Side-chain requirements of a minibinder against a Gordonia DUF222 domain-containing protein

The chemical problem at this site is to cover a largely nonpolar surface while accommodating the polar groups around it. The target, a DUF222 domain-containing protein from Gordonia, or possibly one domain of it, presents helices rich in leucine and valine, bordered by strands and charged loops. Burying such a surface is generally favourable, but only if the covering side chains fit the space and leave no polar group stranded without water or a partner.

Target sequence: AHLDPDGTLADDTDRQRRRKLSVNRQRADGTAKMSADLTPELLARITMLLAVWAKPGMNNPDDPESPHGSIENADPEMVEAAAARDDRSDAQRNHDAFNALLKAVLEDG

Starting minibinder, 71 residues: SMSKSELLKLAIEVLIELFQLMLDSEDNPEIRKVLKKMIEALEKIREGDPEAREAFKAALEELARLFANNN

Co-folded model of the target and the binder:
């Protein structure tokens, strides 16, 4: 569809026009919604990061023994044990993975 | 599979793009200023600048204060 030459050139322009990321005002409890409309390329990069940072057991703030970082760089036996302890939803793991990515950028490697 | 260094570089690129998207639609001048600092710091981290992580941390903390003060 993206490469279809009829109406899809207009569709590519629409996808670029719609791209956005916004953060709503904080609620009374301090939380906020973030919403985004992502280009296909950014979506693919985020999907790749989440595939390895948001796996069960990884980057779990509720688990002091949770391995940090990418599942590909973690001890597989530690990951298996942590996954058995992990009761987060998929959406919670995504949230926590983004938080872990920010922390990784802040720390000396 | 990707190394830790390669994944961190990808993460930095993703964060730069996400914050640029936020900046493109942000009208509050104080928030815009902080978003620019965050993006500049991430670009410097990508280039290996040893001071840039502290700049990014400071900008992130400033953004958190701005969100807290708007409630």
């Amino acid at each position: 569809a993206h490469l279809d030459p009829d109406g899809t050139l207009a569709d590519d322009t629409d996808r670029q026009r719609r791209r956005k990321l916004s953060v709503n005002r904080q609620r009374a409890d301090g939380t906020a919604k973030m919403s985004a409309d992502l280009t296909p390329e950014l979506l693919a990069r985020i999907t790749m990061l989440l595939a390895v940072w948001a796996k069960p057991g990884m980057n779990n703030p509720d688990d002091p023994e949770s391995p940090h970082g990418s599942i590909e760089n973690a001890d597989p036996e530690m990951v298996e044990a942590a996954a058995a302890r992990d009761d987060r939803s998929d959406a919670q793991r995504n949230h926590d993975a983004f938080n872990a990515l920010l922390k990784a950028v802040l720390e000396d490697g | 599979s990707m190394s830790k260094s390669e994944l961190l570089k990808l993460a930095i690129e993703v964060l730069i793009e996400l914050f640029q998207l936020m900046l493109d639609s942000e009208d509050n001048p104080e928030i815009r200023k902080v978003l620019k600092k965050m993006i500049e710091a991430l670009e410097k981290i990508r280039e290996g600048d040893p001071e840039a992580r502290e700049a990014f941390k400071a900008a992130l903390e400033e953004l958190a204060r701005l969100f807290a003060n708007n409630n």

The binder's first helix lies across the target's helical residues from Leu42 to Val52 and from Leu102 to Val105, then reaches a strand at target Leu21 and Val23. Its third helix approaches target Val105 and Leu106. All structures and effects on binding described here are computed, reflecting a predictive model's judgement of the interface rather than any measurement. Each trial introduces a mutation into the incumbent, the best binder found up to that point.

1. The mutation p.Ser25Phe weakens the modelled interaction. In the binder's first helix, Ser25 forms a hydrogen bond with the backbone of target Leu21, a strand residue. Phenylalanine cannot make that bond and rests against target Lys20 instead. Although both the bond and the size change, a plausible reading is that a bulky ring is poorly accommodated beside this strand. The starting design remains the incumbent.

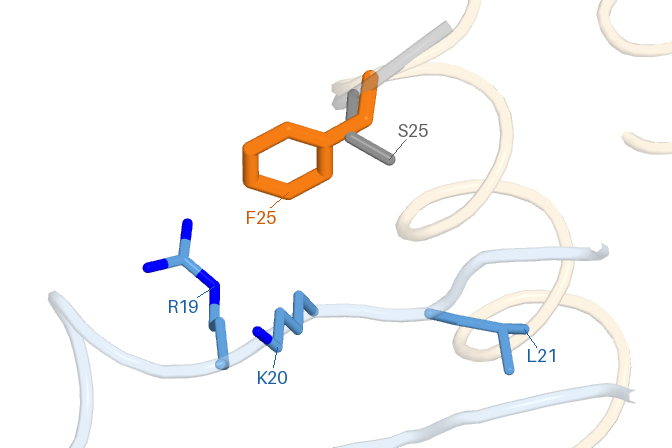
The p.Ser25Phe mutation beside target Arg19, Lys20 and Leu21, with the old side chain in gray, the new one in orange and target residues in blue. In every panel, a dashed line is a polar contact in that particular model; only those that persist from model to model count as bonds in the text.

2. With p.Leu7Glu, the modelled interaction is essentially unchanged. Leu7, early in the first helix, lies against target Val52, whereas the glutamate forms hydrogen bonds with target Trp53 and Ser70 and comes close to the like-charged target Glu72. Nonpolar contacts also shift along the helix: binder Ile12 and Leu15 gain target Val105, while binder Leu8, Ala11 and Leu15 lose target Val105, Leu49 and Leu102, respectively. The new bonds may roughly offset the repulsion and lost packing. The mutation is not retained.

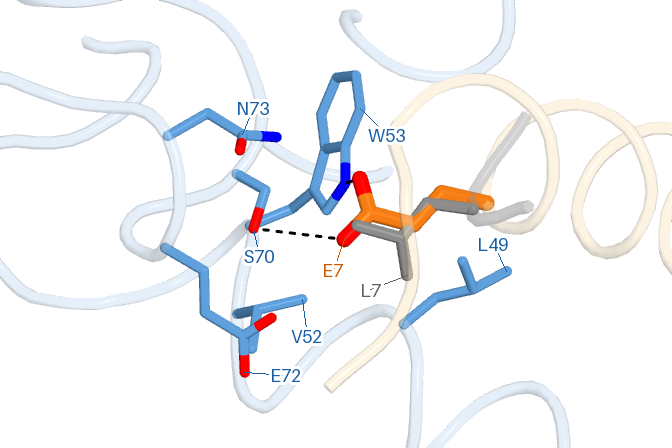
The p.Leu7Glu mutation with target Val52, Trp53, Ser70 and Glu72.

3. Introducing p.Leu15Phe makes the modelled interaction stronger. From the middle of the first helix, Leu15 reaches only target Leu102, but phenylalanine extends across target Phe98, Leu101, Leu102 and Val105. Elsewhere, binder Ile12 gains target Val105 and binder Leu60 gains target Leu102, while binder Phe56 loses target Val105. The ring probably fills a hydrophobic recess that leucine leaves partly empty, burying more surface without any polar cost. This design becomes the incumbent.

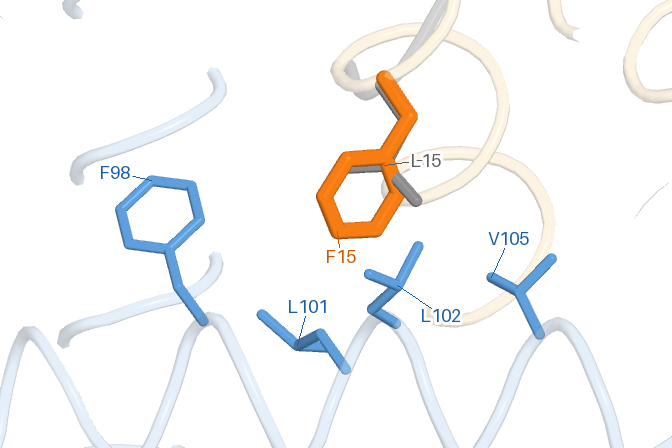
The p.Leu15Phe mutation with target Phe98, Leu101, Leu102 and Val105.

4. The trial of p.Met2His leaves the modelled interaction about where it was. In the incumbent, Met2 sits in the binder's N-terminal loop and only grazes target Met48 and Glu72. The histidine variant shows a backbone hydrogen bond to target Glu72, as the starting design did with methionine, and binder Ala11 loses contact with target Leu49. A bond available with either residue suggests that this side chain matters little. Met2 is kept.

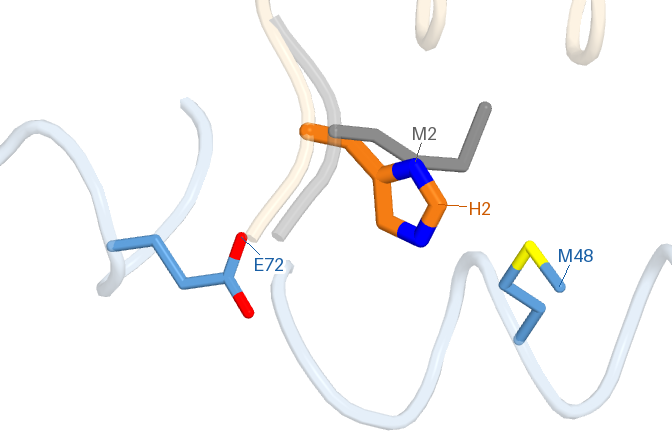
The p.Met2His mutation with target Met48 and Glu72.

5. Under p.Phe56Arg, the modelled interaction becomes much weaker. Phe56, in the third helix, covers target Leu102 and Leu106. Arginine still touches Leu106 and hydrogen-bonds to the backbone of target Val105 and Leu106, but it gives up Leu102, as does binder Leu60. Binder Arg53 also loses its bond to target Val105 and its packing against target Leu106. New contacts from binder Leu18 to target Phe98 and from binder Ile45 to target Gly109 do not compensate. The likely cost lies in exchanging a nonpolar cover for a charged group that is expensive to remove from water. The incumbent stands.

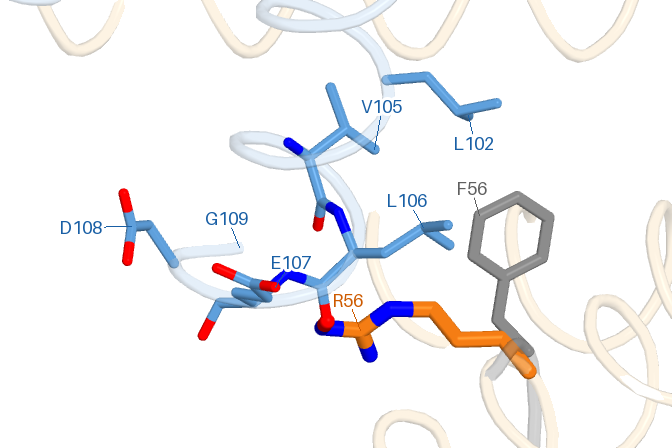
The p.Phe56Arg mutation with target Leu102, Val105 and Leu106.

6. A weaker modelled interaction follows from p.Arg53Phe. Binder Arg53, also in the third helix, lies against target Leu106 and donates hydrogen bonds to the backbone of target Val105 and Asp108, where the target helix gives way to a loop. Phenylalanine makes only packing contacts with those two residues, while binder Leu60 picks up target Leu106. A helix end exposes backbone carbonyls, and a large nonpolar group may shield them from water while offering nothing in return. The mutation is discarded.

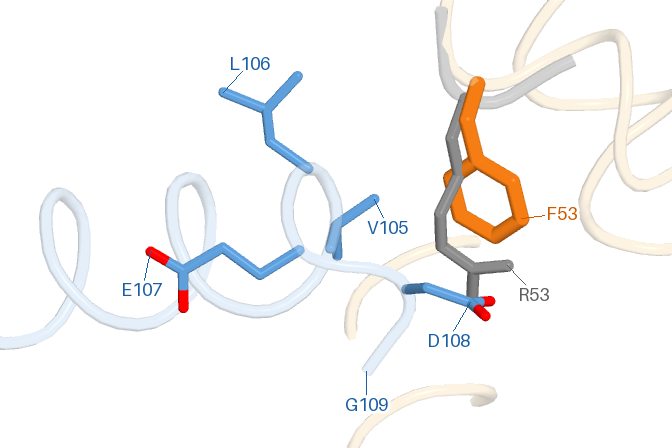
The p.Arg53Phe mutation with target Val105, Leu106 and Asp108.

7. The mutation p.Glu17Asp has no appreciable effect on the modelled interaction. Glu17, in the first helix, contacts target Leu42 and forms a salt bridge with target Arg45, and aspartate preserves both. The long, flexible arginine can presumably meet a carboxylate held one methylene closer to the binder's backbone. Because both residues are acidic, the trial does not establish what the charge itself is worth. Glu17 stays in the incumbent.

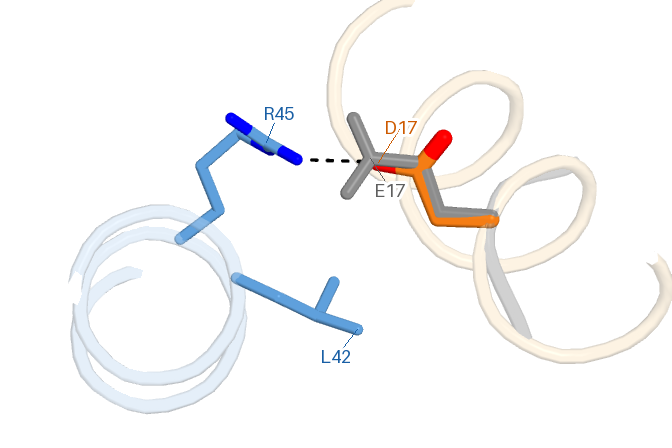
The p.Glu17Asp mutation with target Leu42 and Arg45.

8. After p.Arg53Thr, the modelled interaction is about as strong as the incumbent's. Threonine keeps the contact with target Leu106 but lacks the arginine's hydrogen bonds to the backbone of target Val105 and Asp108. Binder Phe15 loses target Val105 and binder Leu60 loses target Leu102, while binder Ile45 gains target Gly109. Those hydrogen bonds therefore appear dispensable. The contrast with phenylalanine suggests that a small polar residue leaves the helix end accessible to water in a way that a ring does not. Arg53 is retained.

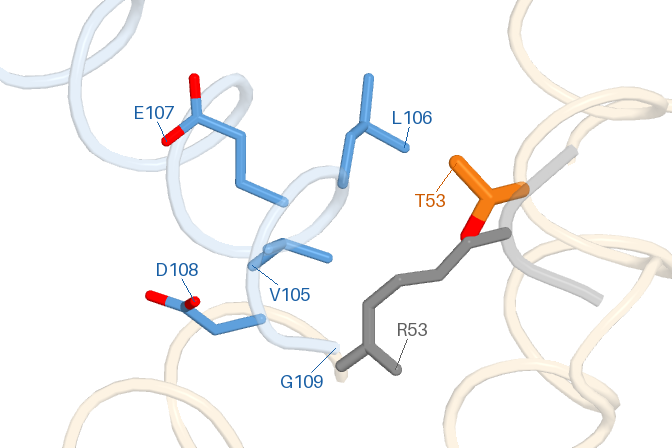
The p.Arg53Thr mutation with target Val105, Leu106 and Asp108.

9. The modelled interaction gets weaker with p.Leu8Asn. Leu8, in the first helix, nestles against target Ala104, Val105 and Asp108, whereas asparagine holds no persistent contact with the target. The neighbouring binder Leu7 also loses target Val52. A short polar amide seems a poor substitute on this mostly nonpolar patch, and its lower helix propensity may add to the cost. The incumbent is unchanged.

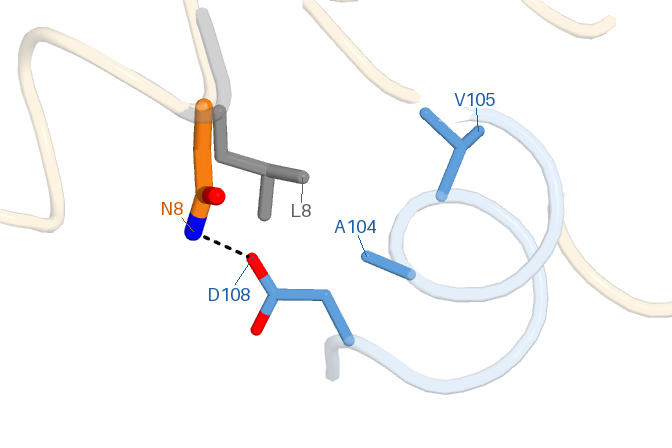
The p.Leu8Asn mutation with target Ala104, Val105 and Asp108.

10. With p.Leu8Met, the modelled interaction neither strengthens nor weakens noticeably. Methionine keeps the leucine's contact with target Ala104 and exchanges target Val105 and Asp108 for target Trp53. Taken with the asparagine result, this implies that the position needs a nonpolar side chain of adequate reach, but not one exact shape. Leu8 is carried forward.

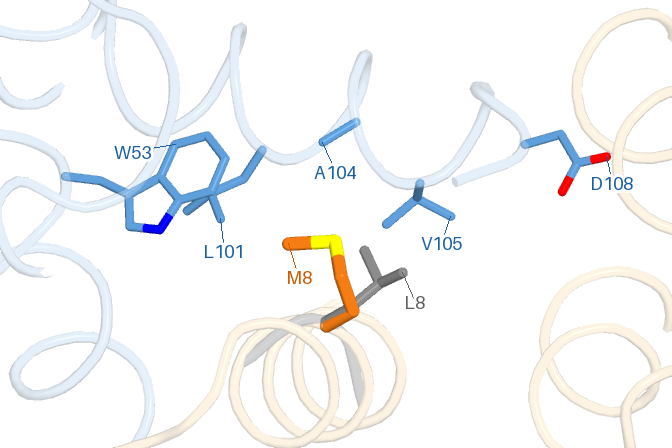
The p.Leu8Met mutation with target Trp53, Ala104, Val105 and Asp108.

11. Introducing p.Ala11Phe weakens the modelled interaction severely. Ala11, in the first helix, faces target Leu49. The ring keeps that contact and adds target Leu101, Ala104 and Val105, but binder Leu7, Leu8 and Ile12 lose target Val52, Ala104 and Val105, respectively. The helices apparently approach closely here, so that phenylalanine acts as a wedge and lifts its neighbours away. A side chain can thus touch more of the target while degrading the overall fit. Ala11 remains.

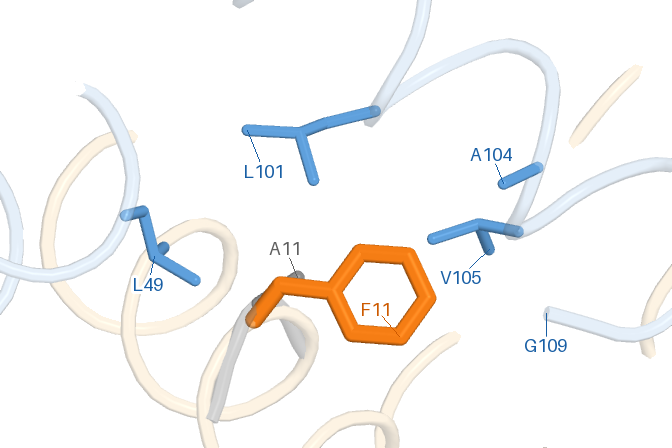
The p.Ala11Phe mutation with target Leu49, Leu101, Ala104 and Val105.

12. The trial of p.Asn71Leu produces no real change in the modelled interaction. Asn71, the binder's C-terminal residue, only brushes the target loop at Arg25, Gln26 and Arg27, and leucine forms no lasting contact at all. A probably mobile chain end beside a polar loop offers a hydrophobic group little to bury itself against. The mutation is not adopted.

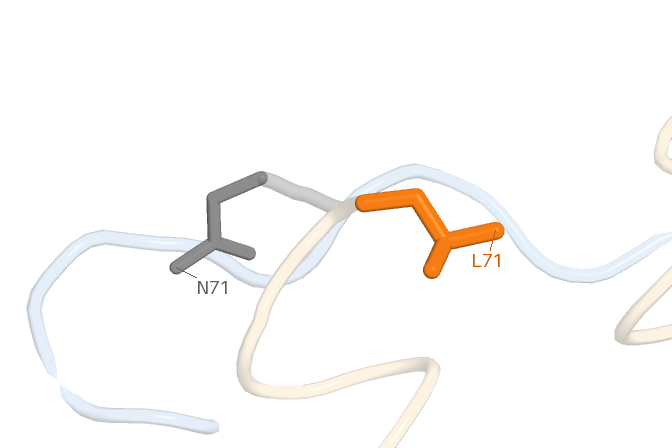
The p.Asn71Leu mutation, with the old binder superimposed on the new pose and no target residue near enough to be drawn.

13. The mutation p.Phe67Arg strengthens the modelled interaction. In the incumbent, Phe67 lies late in the third helix and makes only glancing contact with target Gln26. Arginine settles against target Val23 on the strand, while binder Phe15 loses target Val105 and binder Leu60 loses target Leu102. Its aliphatic stem may cover the valine while its charged tip stays solvated, which would suit the rim of an interface. The contacts explain the gain only partly, since phenylalanine also reached Val23 in the starting design. This variant becomes the incumbent.

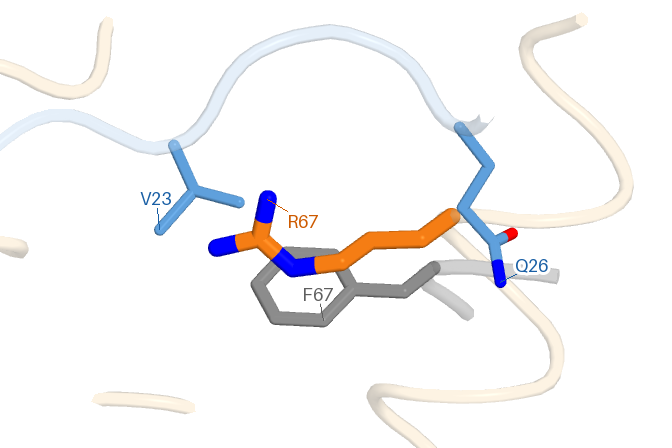
The p.Phe67Arg mutation with target Val23 and Gln26.

14. With p.Ile12Phe, the modelled interaction is weaker. Both side chains rest on target Val105 from the first helix, so the ring acquires no new partner. In the third helix, binder Arg53 shifts its hydrogen bond from the backbone of target Val105 to that of Leu106, and binder Lys57 loses its contact with target Leu106. The added bulk may disturb how the two binder helices enclose the end of the target helix. Ile12 is kept.

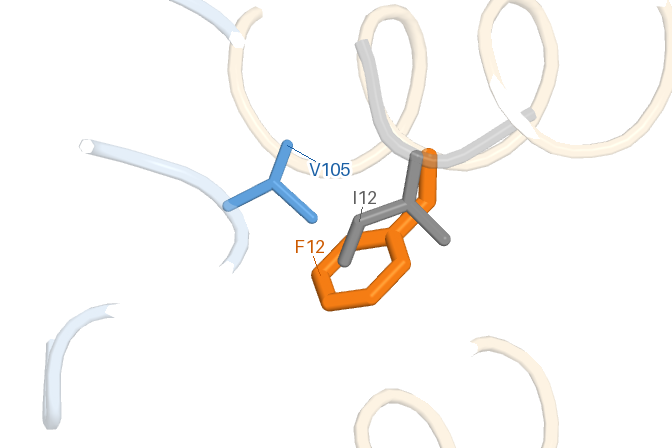
The p.Ile12Phe mutation with target Val105.

15. The modelled interaction holds steady under p.Ser25Ala. Removing the hydroxyl abolishes the hydrogen bond to the backbone of target Leu21, and alanine scarcely touches that residue. The bond therefore seems to contribute little, which points to bulk as the more likely reason for the weakening seen with phenylalanine at this position. The incumbent keeps Ser25.

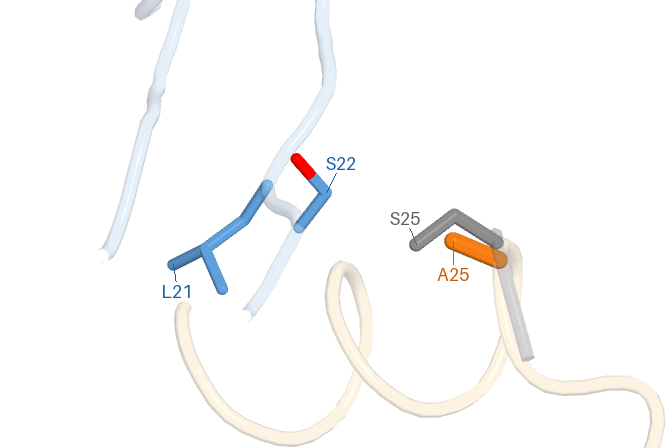
The p.Ser25Ala mutation with target Leu21 and Ser22.

16. Introducing p.Arg53Leu makes the modelled interaction weaker. In this incumbent, binder Arg53 hydrogen-bonds to the backbone of target Val105 and Glu107 and lies against target Leu106 and Glu107. Leucine retains only Leu106, and neither a new salt bridge from binder Lys4 to target Asp108 nor a restored contact from binder Phe15 to target Val105 makes up the difference. Threonine also lacked the hydrogen bonds without penalty, albeit in an earlier incumbent, so the likelier explanation is that sizeable nonpolar groups suit this polar helix end poorly. Arg53 stays.

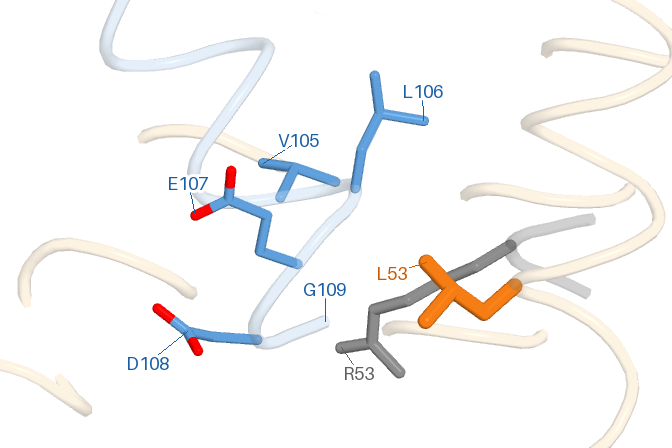
The p.Arg53Leu mutation with target Val105, Leu106 and Glu107.

The best design overall is the incumbent established in trial 13, carrying p.Leu15Phe + p.Phe67Arg. Its modelled interaction is much stronger than that of the starting design, and its interface is predicted with confidence.

Final sequence: SMSKSELLKLAIEVFIELFQLMLDSEDNPEIRKVLKKMIEALEKIREGDPEAREAFKAALEELARLRANNN

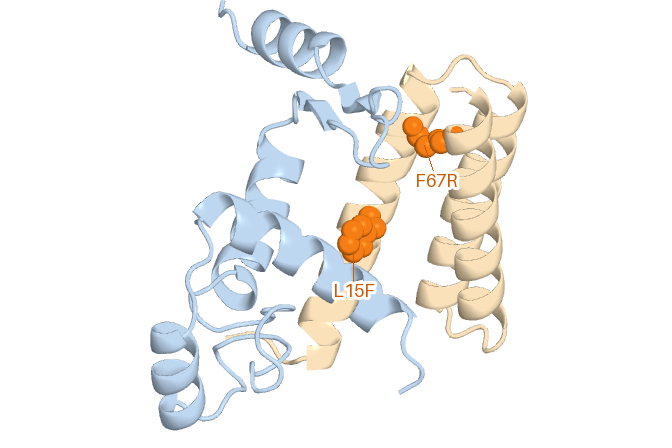
The whole final complex, with the target in pale blue, the binder in pale orange and the side chains that differ from the start as orange spheres.

The predictions favour a nonpolar core in which each side chain is matched to the space available. They support an aromatic ring at binder position 15 against target Phe98, Leu101 and Leu102, and phenylalanine at 56 over target Leu102 and Leu106. Around these they favour leucine or methionine at 8, a small alanine at 11 facing target Leu49, and isoleucine at 12 on target Val105. Binder Leu10, Val14, Leu18, Leu21 and Met22 extend the packing from the target's Leu42 to Leu49 segment onto its strand, although their preferences are untested.

At the rim, the predictions favour arginine over phenylalanine at binder position 67, and accept arginine or threonine at 53, serine or alanine at 25, and either acidic residue at 17 opposite target Arg45. Positions 2, 7 and 71 tolerate the alternatives tried. The choices to avoid, on this computed evidence, are a bulky ring at 11, 12 or 25, a large nonpolar side chain at 53, a short polar one at 8, and a charged one such as arginine at 56.